# Fitting a minibinder to an Hpt domain

How does a small helical protein cover a patch of hydrocarbon while also satisfying the charged groups around it? That is the problem posed by this site on an Hpt domain-containing protein from Sporomusaceae, where leucine, isoleucine and valine lie among acidic, basic and amide side chains. Every structure and outcome here is a computational prediction, not a laboratory measurement.

Target sequence: MATLTKWIKPEDCNERAVVEAVDDYYQRSREKDKGIPEFLPGLDIAAGLKRIDDNKWLYRQLLIDFARKYSVVTEEIAEHIKKNDLAEAERIAHTLKGVAGNIAAGEMRKTAAELEAAIANRNSSAYEPLLHRLEQNVLTLLEAIKSSGLLQTEKVPVDANPVATAQVAVVLVKMHKLLCKNDPDAEKFLGYMREMLRGPLFAKEMAELEAHLGNYDFELALIPLRKIAGCLNILVEE

Starting binder, 76 residues: YPKTIEEALEIMNDRDIRRIARAVRAELENRGDFSPEKVQRTARAYVLREINRQGGFDFDDFGDEFAAFVEREILR

The binder's third helix supplies much of the starting interface, with Ala45, Tyr46, Leu48, Arg49 and Asn52 lying against the target's Ile52, Leu58, Leu62 and Val99. Each candidate carries a pair of binder substitutions and is compared with the incumbent, the best design so far.

## Tyr1Lys/Arg49Lys

How is Tyr1Lys/Arg49Lys expected to bind? Far worse than the starting design, which remains the incumbent.

Tyr1 rests against the target's Arg91 and His94. Arg49, on helix 3, lies along the target's Leu58, Gln61 and Leu62, forms a salt bridge with Asp65 and hydrogen-bonds to Tyr216. The candidate cannot be placed reliably, so neither lysine can be blamed alone, but conserving the charge at position 49 is not enough here.

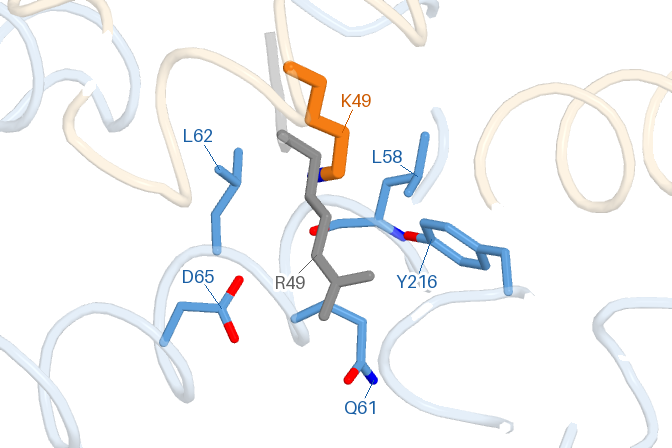
Arg49Lys is overlaid on the incumbent's pose near the target's Leu58, Leu62 and Asp65, with the old side chain gray, the new one orange and target residues blue. Dashes in these pictures mark polar contacts in a single prediction; the discussion ignores those that don't recur across predictions.

## Glu29Gln/Arg49Asn

Does Glu29Gln/Arg49Asn raise, lower or preserve predicted binding? It lowers it, and the incumbent stays.

Position 29, on helix 2, makes no lasting contact either way. Asn49 reaches only the target's Leu58, and the binder's Gln54 loses its backbone hydrogen bond to the target's Lys69. A short, polar amide probably covers the leucines poorly.

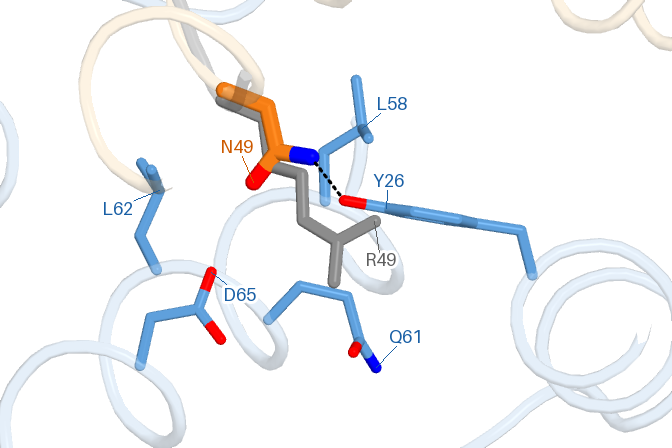
Arg49Asn is shown in the candidate's pose with the target's Leu58, Gln61, Leu62 and Asp65.

## Arg22Met/Glu27Ala

What is the computed verdict on Arg22Met/Glu27Ala? Strongly unfavorable, so neither is kept.

On helix 2, Arg22 only grazes the target's Asn182 and Asp217, and Glu27 its Asn55 and Pro184. Such light contacts do not explain why the candidate has no dependable binding mode.

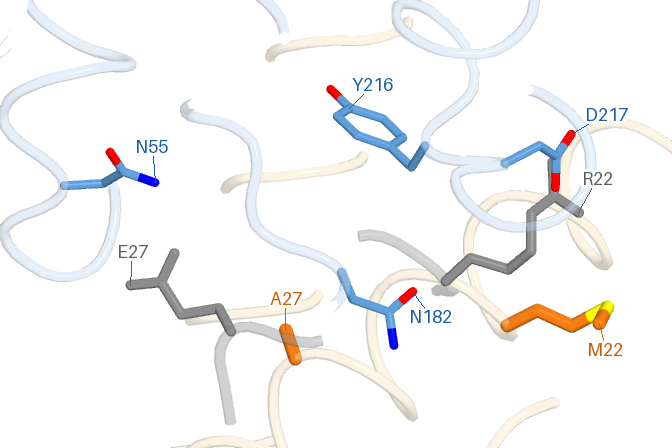
Arg22Met/Glu27Ala is shown with the target's Asn55, Asn182, Tyr216 and Asp217.

## Ala45Phe/Phe59Leu

Does Ala45Phe/Phe59Leu make the modelled association less stable? Yes, much less, and the incumbent stands.

Ala45 sits against the target's Ile52, while Phe59, on helix 4, just brushes its Arg51 and Asn102. No trustworthy complex emerges. A ring may not fit where a methyl group did, or the binder may need Phe59 to hold its own shape.

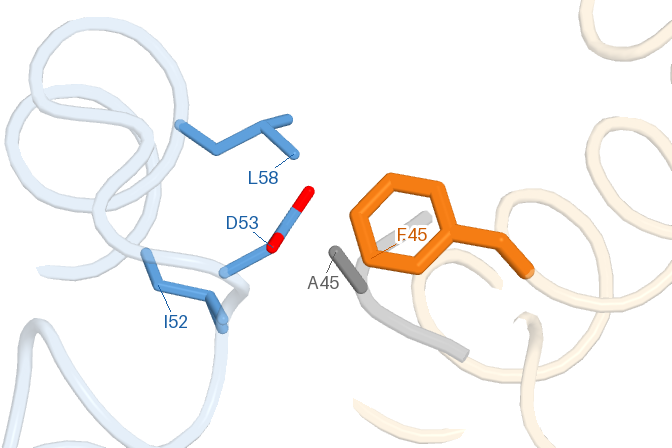
Ala45Phe is overlaid on the incumbent's pose beside the target's Ile52, Asp53 and Leu58.

## Tyr46Glu/Asp58Arg

Does Tyr46Glu/Asp58Arg do anything to predicted binding? Yes, it weakens it severely, and the pair is dropped.

Tyr46 covers the target's Leu58, and Asp58, in a binder loop, lies against the target's Gly98. The candidate's position is unresolved. Placing a carboxylate against leucine could be costly, as could reversing the loop's charge.

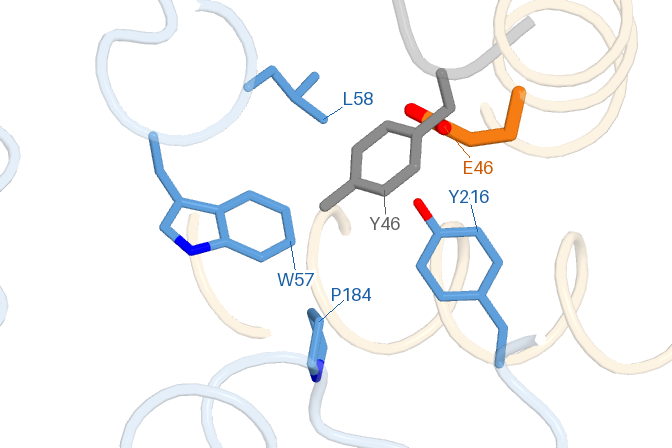
Tyr46Glu is overlaid on the incumbent's pose near the target's Trp57, Leu58, Pro184 and Tyr216.

## Asn30Leu/Arg41Met

How should Asn30Leu/Arg41Met compare with the incumbent? Predicted binding is about the same, so nothing is carried forward.

Leu30, on helix 2, gives up asparagine's hydrogen bond to the target's Asp183. Met41, on helix 3, still touches the target's Asp53 but cannot form arginine's salt bridge. The binder's Asp60 also loses its bridge to the target's Arg51. These polar links seem dispensable here, perhaps because water can replace them.

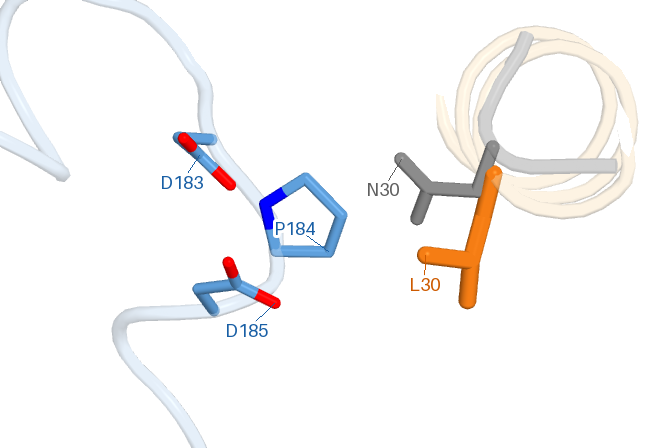
Asn30Leu is shown with the target's Asp183, Pro184 and Asp185.

## Tyr1Gly/Arg49Val

Consider Tyr1Gly/Arg49Val: does predicted binding rise, fall or hold? It holds, and the incumbent is retained.

Gly1 loses tyrosine's contacts, while Val49 keeps only the target's Leu58 and Leu62. The binder shifts, its Arg53 taking over the salt bridge to the target's Asp65 and its Asp61 releasing the target's His94. Position 49 can apparently do without a charge, at least when a neighbor compensates.

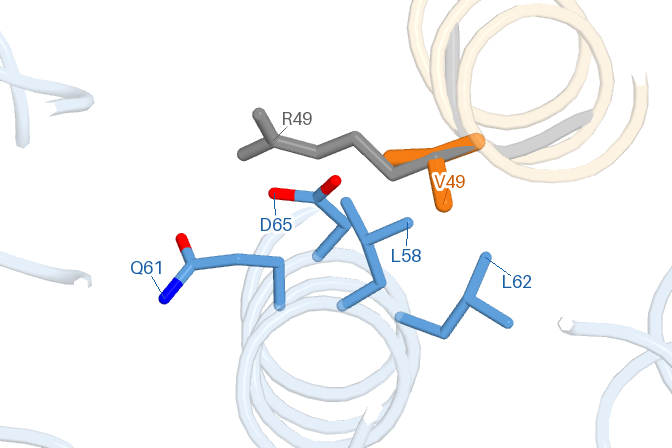
Arg49Val is shown in the candidate's pose with the target's Leu58, Gln61, Leu62 and Asp65.

## Arg49Met/Asn52His

What is the verdict on Arg49Met/Asn52His? Unfavorable: binding is predicted to weaken, and both are set aside.

Met49 keeps arginine's packing but loses its polar links. His52 retains asparagine's contacts with the target's Leu62, Val99 and Asn102, adding a hydrogen bond to the Leu62 backbone. Yet the binder moves, and its Gln54 lets go of the target's Lys69. The ring may be too bulky, though its effect cannot be separated from methionine's.

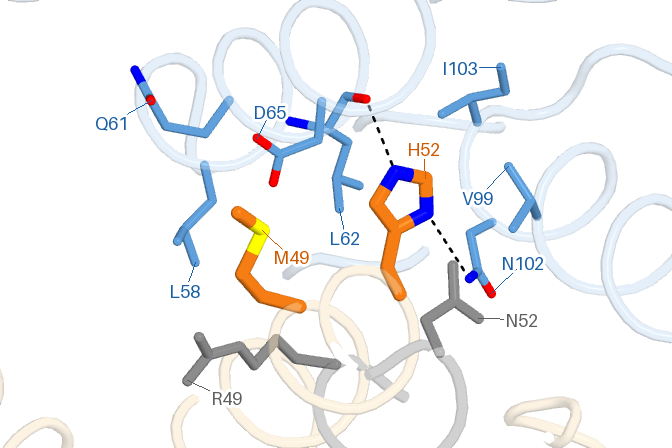
Arg49Met/Asn52His is shown with the target's Leu58, Leu62, Asp65, Val99 and Asn102.

## Gly56Gln/Phe57Gln

Does Gly56Gln/Phe57Gln destabilize the predicted complex? Yes, greatly, leaving the incumbent in place.

Both original loop residues skim the target's Thr95, and Gly56 also its Arg91. These contacts hardly account for the loss of a credible pose. The loop may depend on glycine's backbone freedom or phenylalanine's bulk.

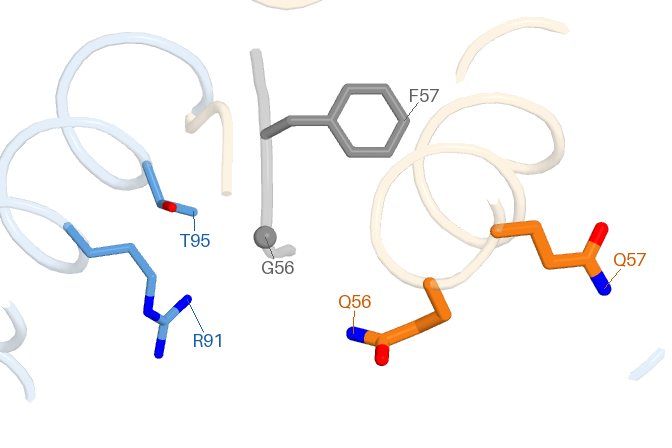
Gly56Gln/Phe57Gln is overlaid on the incumbent's pose near the target's Arg91 and Thr95.

## Lys3Tyr/Ala26Ser

Does Lys3Tyr/Ala26Ser affect predicted binding at all? Yes, it strengthens it, and this candidate becomes the incumbent.

Position 3, near the N-terminus, has no lasting contact before or after. On helix 2, Ala26 merely touches the target's Asn182, whereas Ser26 hydrogen-bonds to its backbone, a plausible benefit of a small hydroxyl group.

Elsewhere, the binder's Tyr1 reaches the target's Thr95, the Phe57 backbone bonds to the target's Asn102, and Asp58 pairs with the target's Arg109. Hydrogen bonds to the target's Lys69 and His94 disappear. With changes so dispersed, neither substitution earns sole credit.

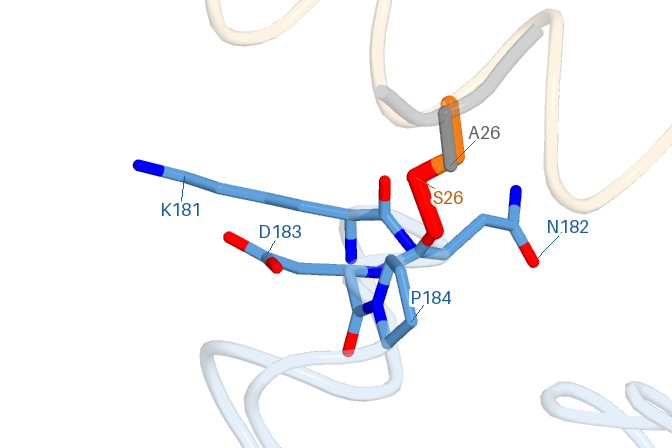
Ala26Ser is shown with the target's Lys181, Asn182, Asp183 and Pro184.

## Arg49Asn/Asp58His

How is Arg49Asn/Asp58His expected to fare? Its predicted binding is far poorer than the incumbent's, so it is discarded.

Asn49 keeps the target's Leu58, Leu62 and Tyr216 but loses Gln61 and Asp65. His58 bonds to the backbone of the target's Gly98 but forfeits the Arg109 salt bridge. The binder's Phe57 also releases the target's Asn102. Losing charge pairs in both places probably outweighs the new hydrogen bond.

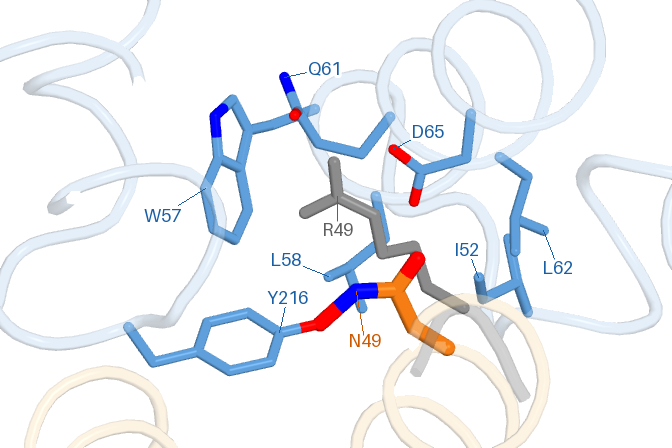
Arg49Asn is shown with the target's Leu58, Gln61, Leu62, Asp65 and Tyr216.

## Glu27Leu/Phe59Ala

Does Glu27Leu/Phe59Ala raise, lower or preserve modelled binding? It lowers it sharply, and the incumbent stays.

Glu27 has only a glancing contact with the target's Asn55, while Phe59 now bonds through its backbone to the target's Asn102. No convincing pose remains. Alanine has the same backbone groups, so any harm at position 59 is probably indirect, through the binder's shape.

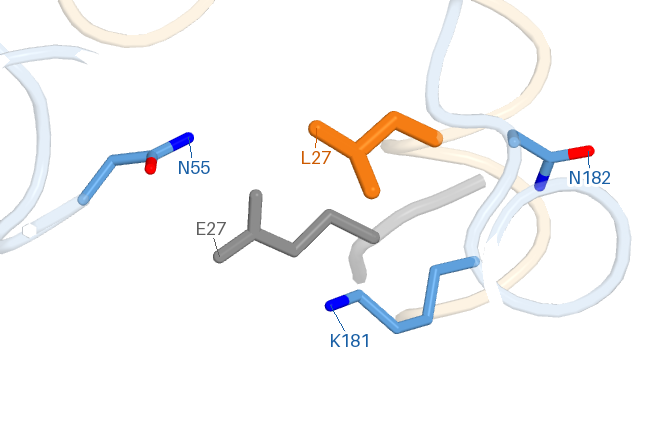
Glu27Leu is shown with the target's Asn55, Lys181 and Asn182.

## Arg41Met/Arg49His

What does the prediction make of Arg41Met/Arg49His? It gives much weaker binding, so neither is adopted.

Met41 again loses the salt bridge to the target's Asp53. His49 touches the target's Leu58 and Leu62 but loses Gln61, Asp65 and Tyr216. Since Met41 was tolerated earlier, suspicion falls on the polar histidine ring, although the partner substitution and incumbent both differ.

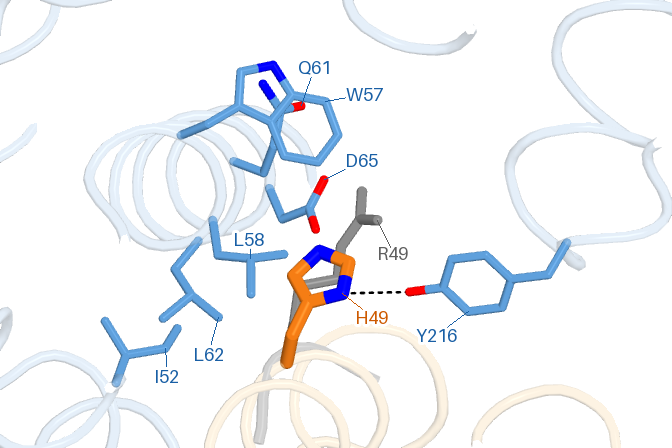
Arg49His is shown with the target's Leu58, Gln61, Leu62, Asp65 and Tyr216.

## Asn52Thr/Ala68Arg

Does Asn52Thr/Ala68Arg make the computed association less stable? No, it becomes more stable, and both pass into the new incumbent.

Thr52 keeps asparagine's contact with the target's Leu62 and its hydrogen bond to Asn102, and regains Val99, which the previous incumbent's Asn52 did not reach. Threonine's methyl and hydroxyl groups plausibly suit this mixed surface. Position 68, on helix 4, makes no steady contact either way, though an indirect contribution is possible. The binder's Tyr1 trades its packing for a backbone hydrogen bond to the target's His94.

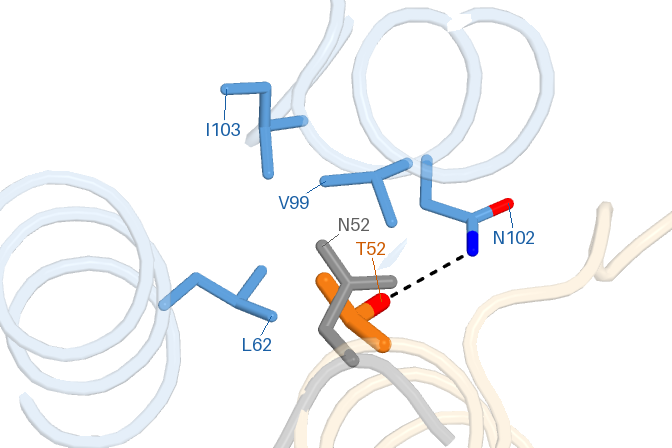
Asn52Thr is shown with the target's Leu62, Val99, Asn102 and Ile103.

## Arg41His/Phe59Ile

Does Arg41His/Phe59Ile change expected binding? Yes, it weakens it drastically, and the incumbent is unchanged.

Arg41's bridge to the target's Asp53 and Phe59's backbone bond to the target's Asn102 give way to an uncertain arrangement. Every candidate replacing Phe59 has lost its pose, which suggests a structural role, although each carries another substitution.

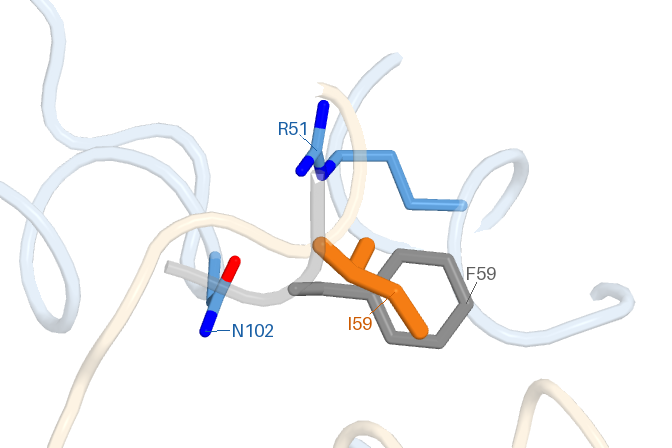
Phe59Ile is shown with the target's Arg51 and Asn102.

## Tyr1Gly/Arg49Phe

How is Tyr1Gly/Arg49Phe expected to bind relative to the incumbent? Better, and it takes the incumbent's place.

Phe49 sacrifices the polar links to the target's Asp65 and Tyr216 but keeps Leu58, Gln61 and Leu62. Its broad, nonpolar ring may cover the leucines better than arginine does. The binder shifts, and its Leu48 leaves the target's Leu62.

Gly1 exchanges tyrosine's backbone bond to the target's His94 for bonds to Arg91 and Thr95. The binder's Pro2 backbone takes over His94, and Tyr3 settles against the target's Arg91 and His94. Gly1 brought no net gain alongside Val49, but Tyr3 was absent then, so either end of this pair could contribute.

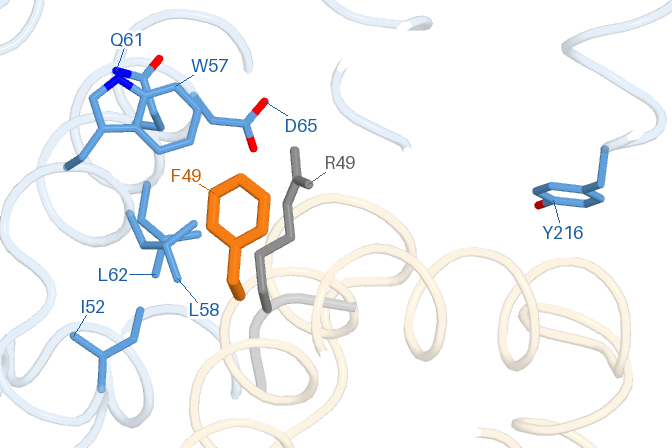
Arg49Phe is shown with the target's Leu58, Gln61, Leu62, Asp65 and Tyr216.

## Arg22Gln/Ala45Pro

Does Arg22Gln/Ala45Pro raise, lower or preserve predicted binding? It lowers it greatly, and the incumbent holds.

Arg22 now lies against the target's Pro184, whereas Gln22 only brushes the target's Asp23. Pro45 keeps the target's Ile52 and adds Asp53, but the binder shifts, breaking salt bridges from its Lys38 to the target's Asp53 and from its Asp60 to the target's Arg109. Proline cannot donate a backbone hydrogen bond and may distort helix 3.

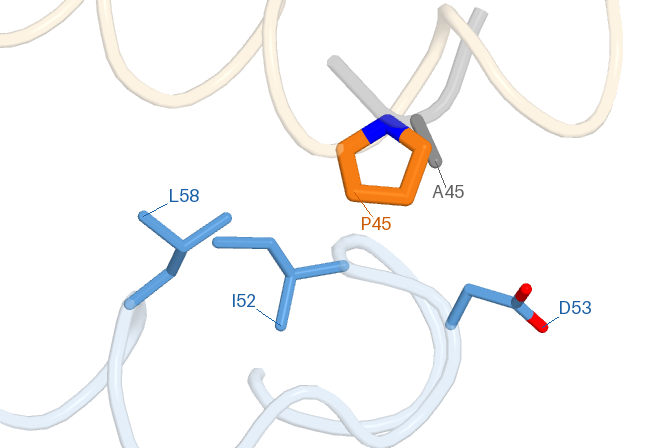
Arg22Gln/Ala45Pro is viewed at position 45 in the candidate's pose, with the target's Ile52, Asp53 and Leu58.

## The resulting design

The best design carries Tyr1Gly/Lys3Tyr/Ala26Ser/Arg49Phe/Asn52Thr/Ala68Arg. It is predicted to bind far better than the start, with a confidently modelled interface, although Ser26 no longer makes a steady contact.

Final sequence: GPYTIEEALEIMNDRDIRRIARAVRSELENRGDFSPEKVQRTARAYVLFEITRQGGFDFDDFGDEFARFVEREILR

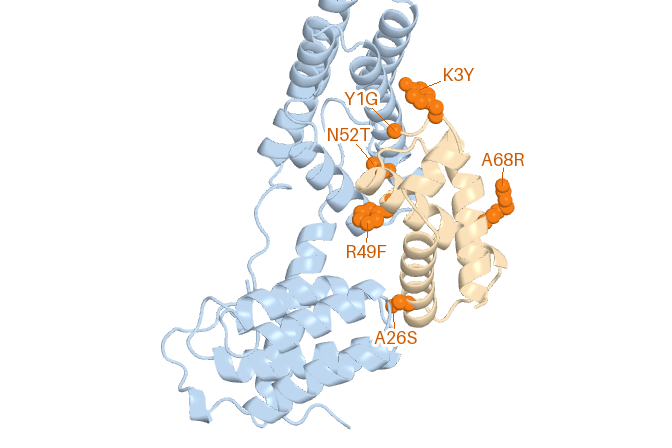
The final complex shows the target in pale blue, the binder in pale orange and side chains that differ from the start as orange spheres.

## What this target wants

The predictions favor a binder whose third helix covers the target's Ile52, Leu58 and Leu62, with a small residue at 45, tyrosine at 46, leucine at 48 and a nonpolar ring at 49. At binder position 52, they favor a compact side chain that touches the target's Val99 while hydrogen-bonding to its Asn102.

Around this center, the favored design sets Lys38 and Arg41 against the target's Asp53, and Asp58 and Asp60 against its Arg109, though the Arg41 bridge appears negotiable. Binder positions 57 and 59 offer backbone bonds to the target's Asn102, while Gly1, Pro2 and Tyr3 meet its Arg91, His94 and Thr95.

Because substitutions come in pairs, the cautions are inferences. The predictions disfavor lysine, asparagine or histidine at 49, phenylalanine or proline at 45, histidine at 52, an acid at 46 and loss of the acid at 58. They also favor leaving the binder's Arg22, Glu27, Gly56, Phe57 and Phe59 alone, however little their side chains seem to touch the target.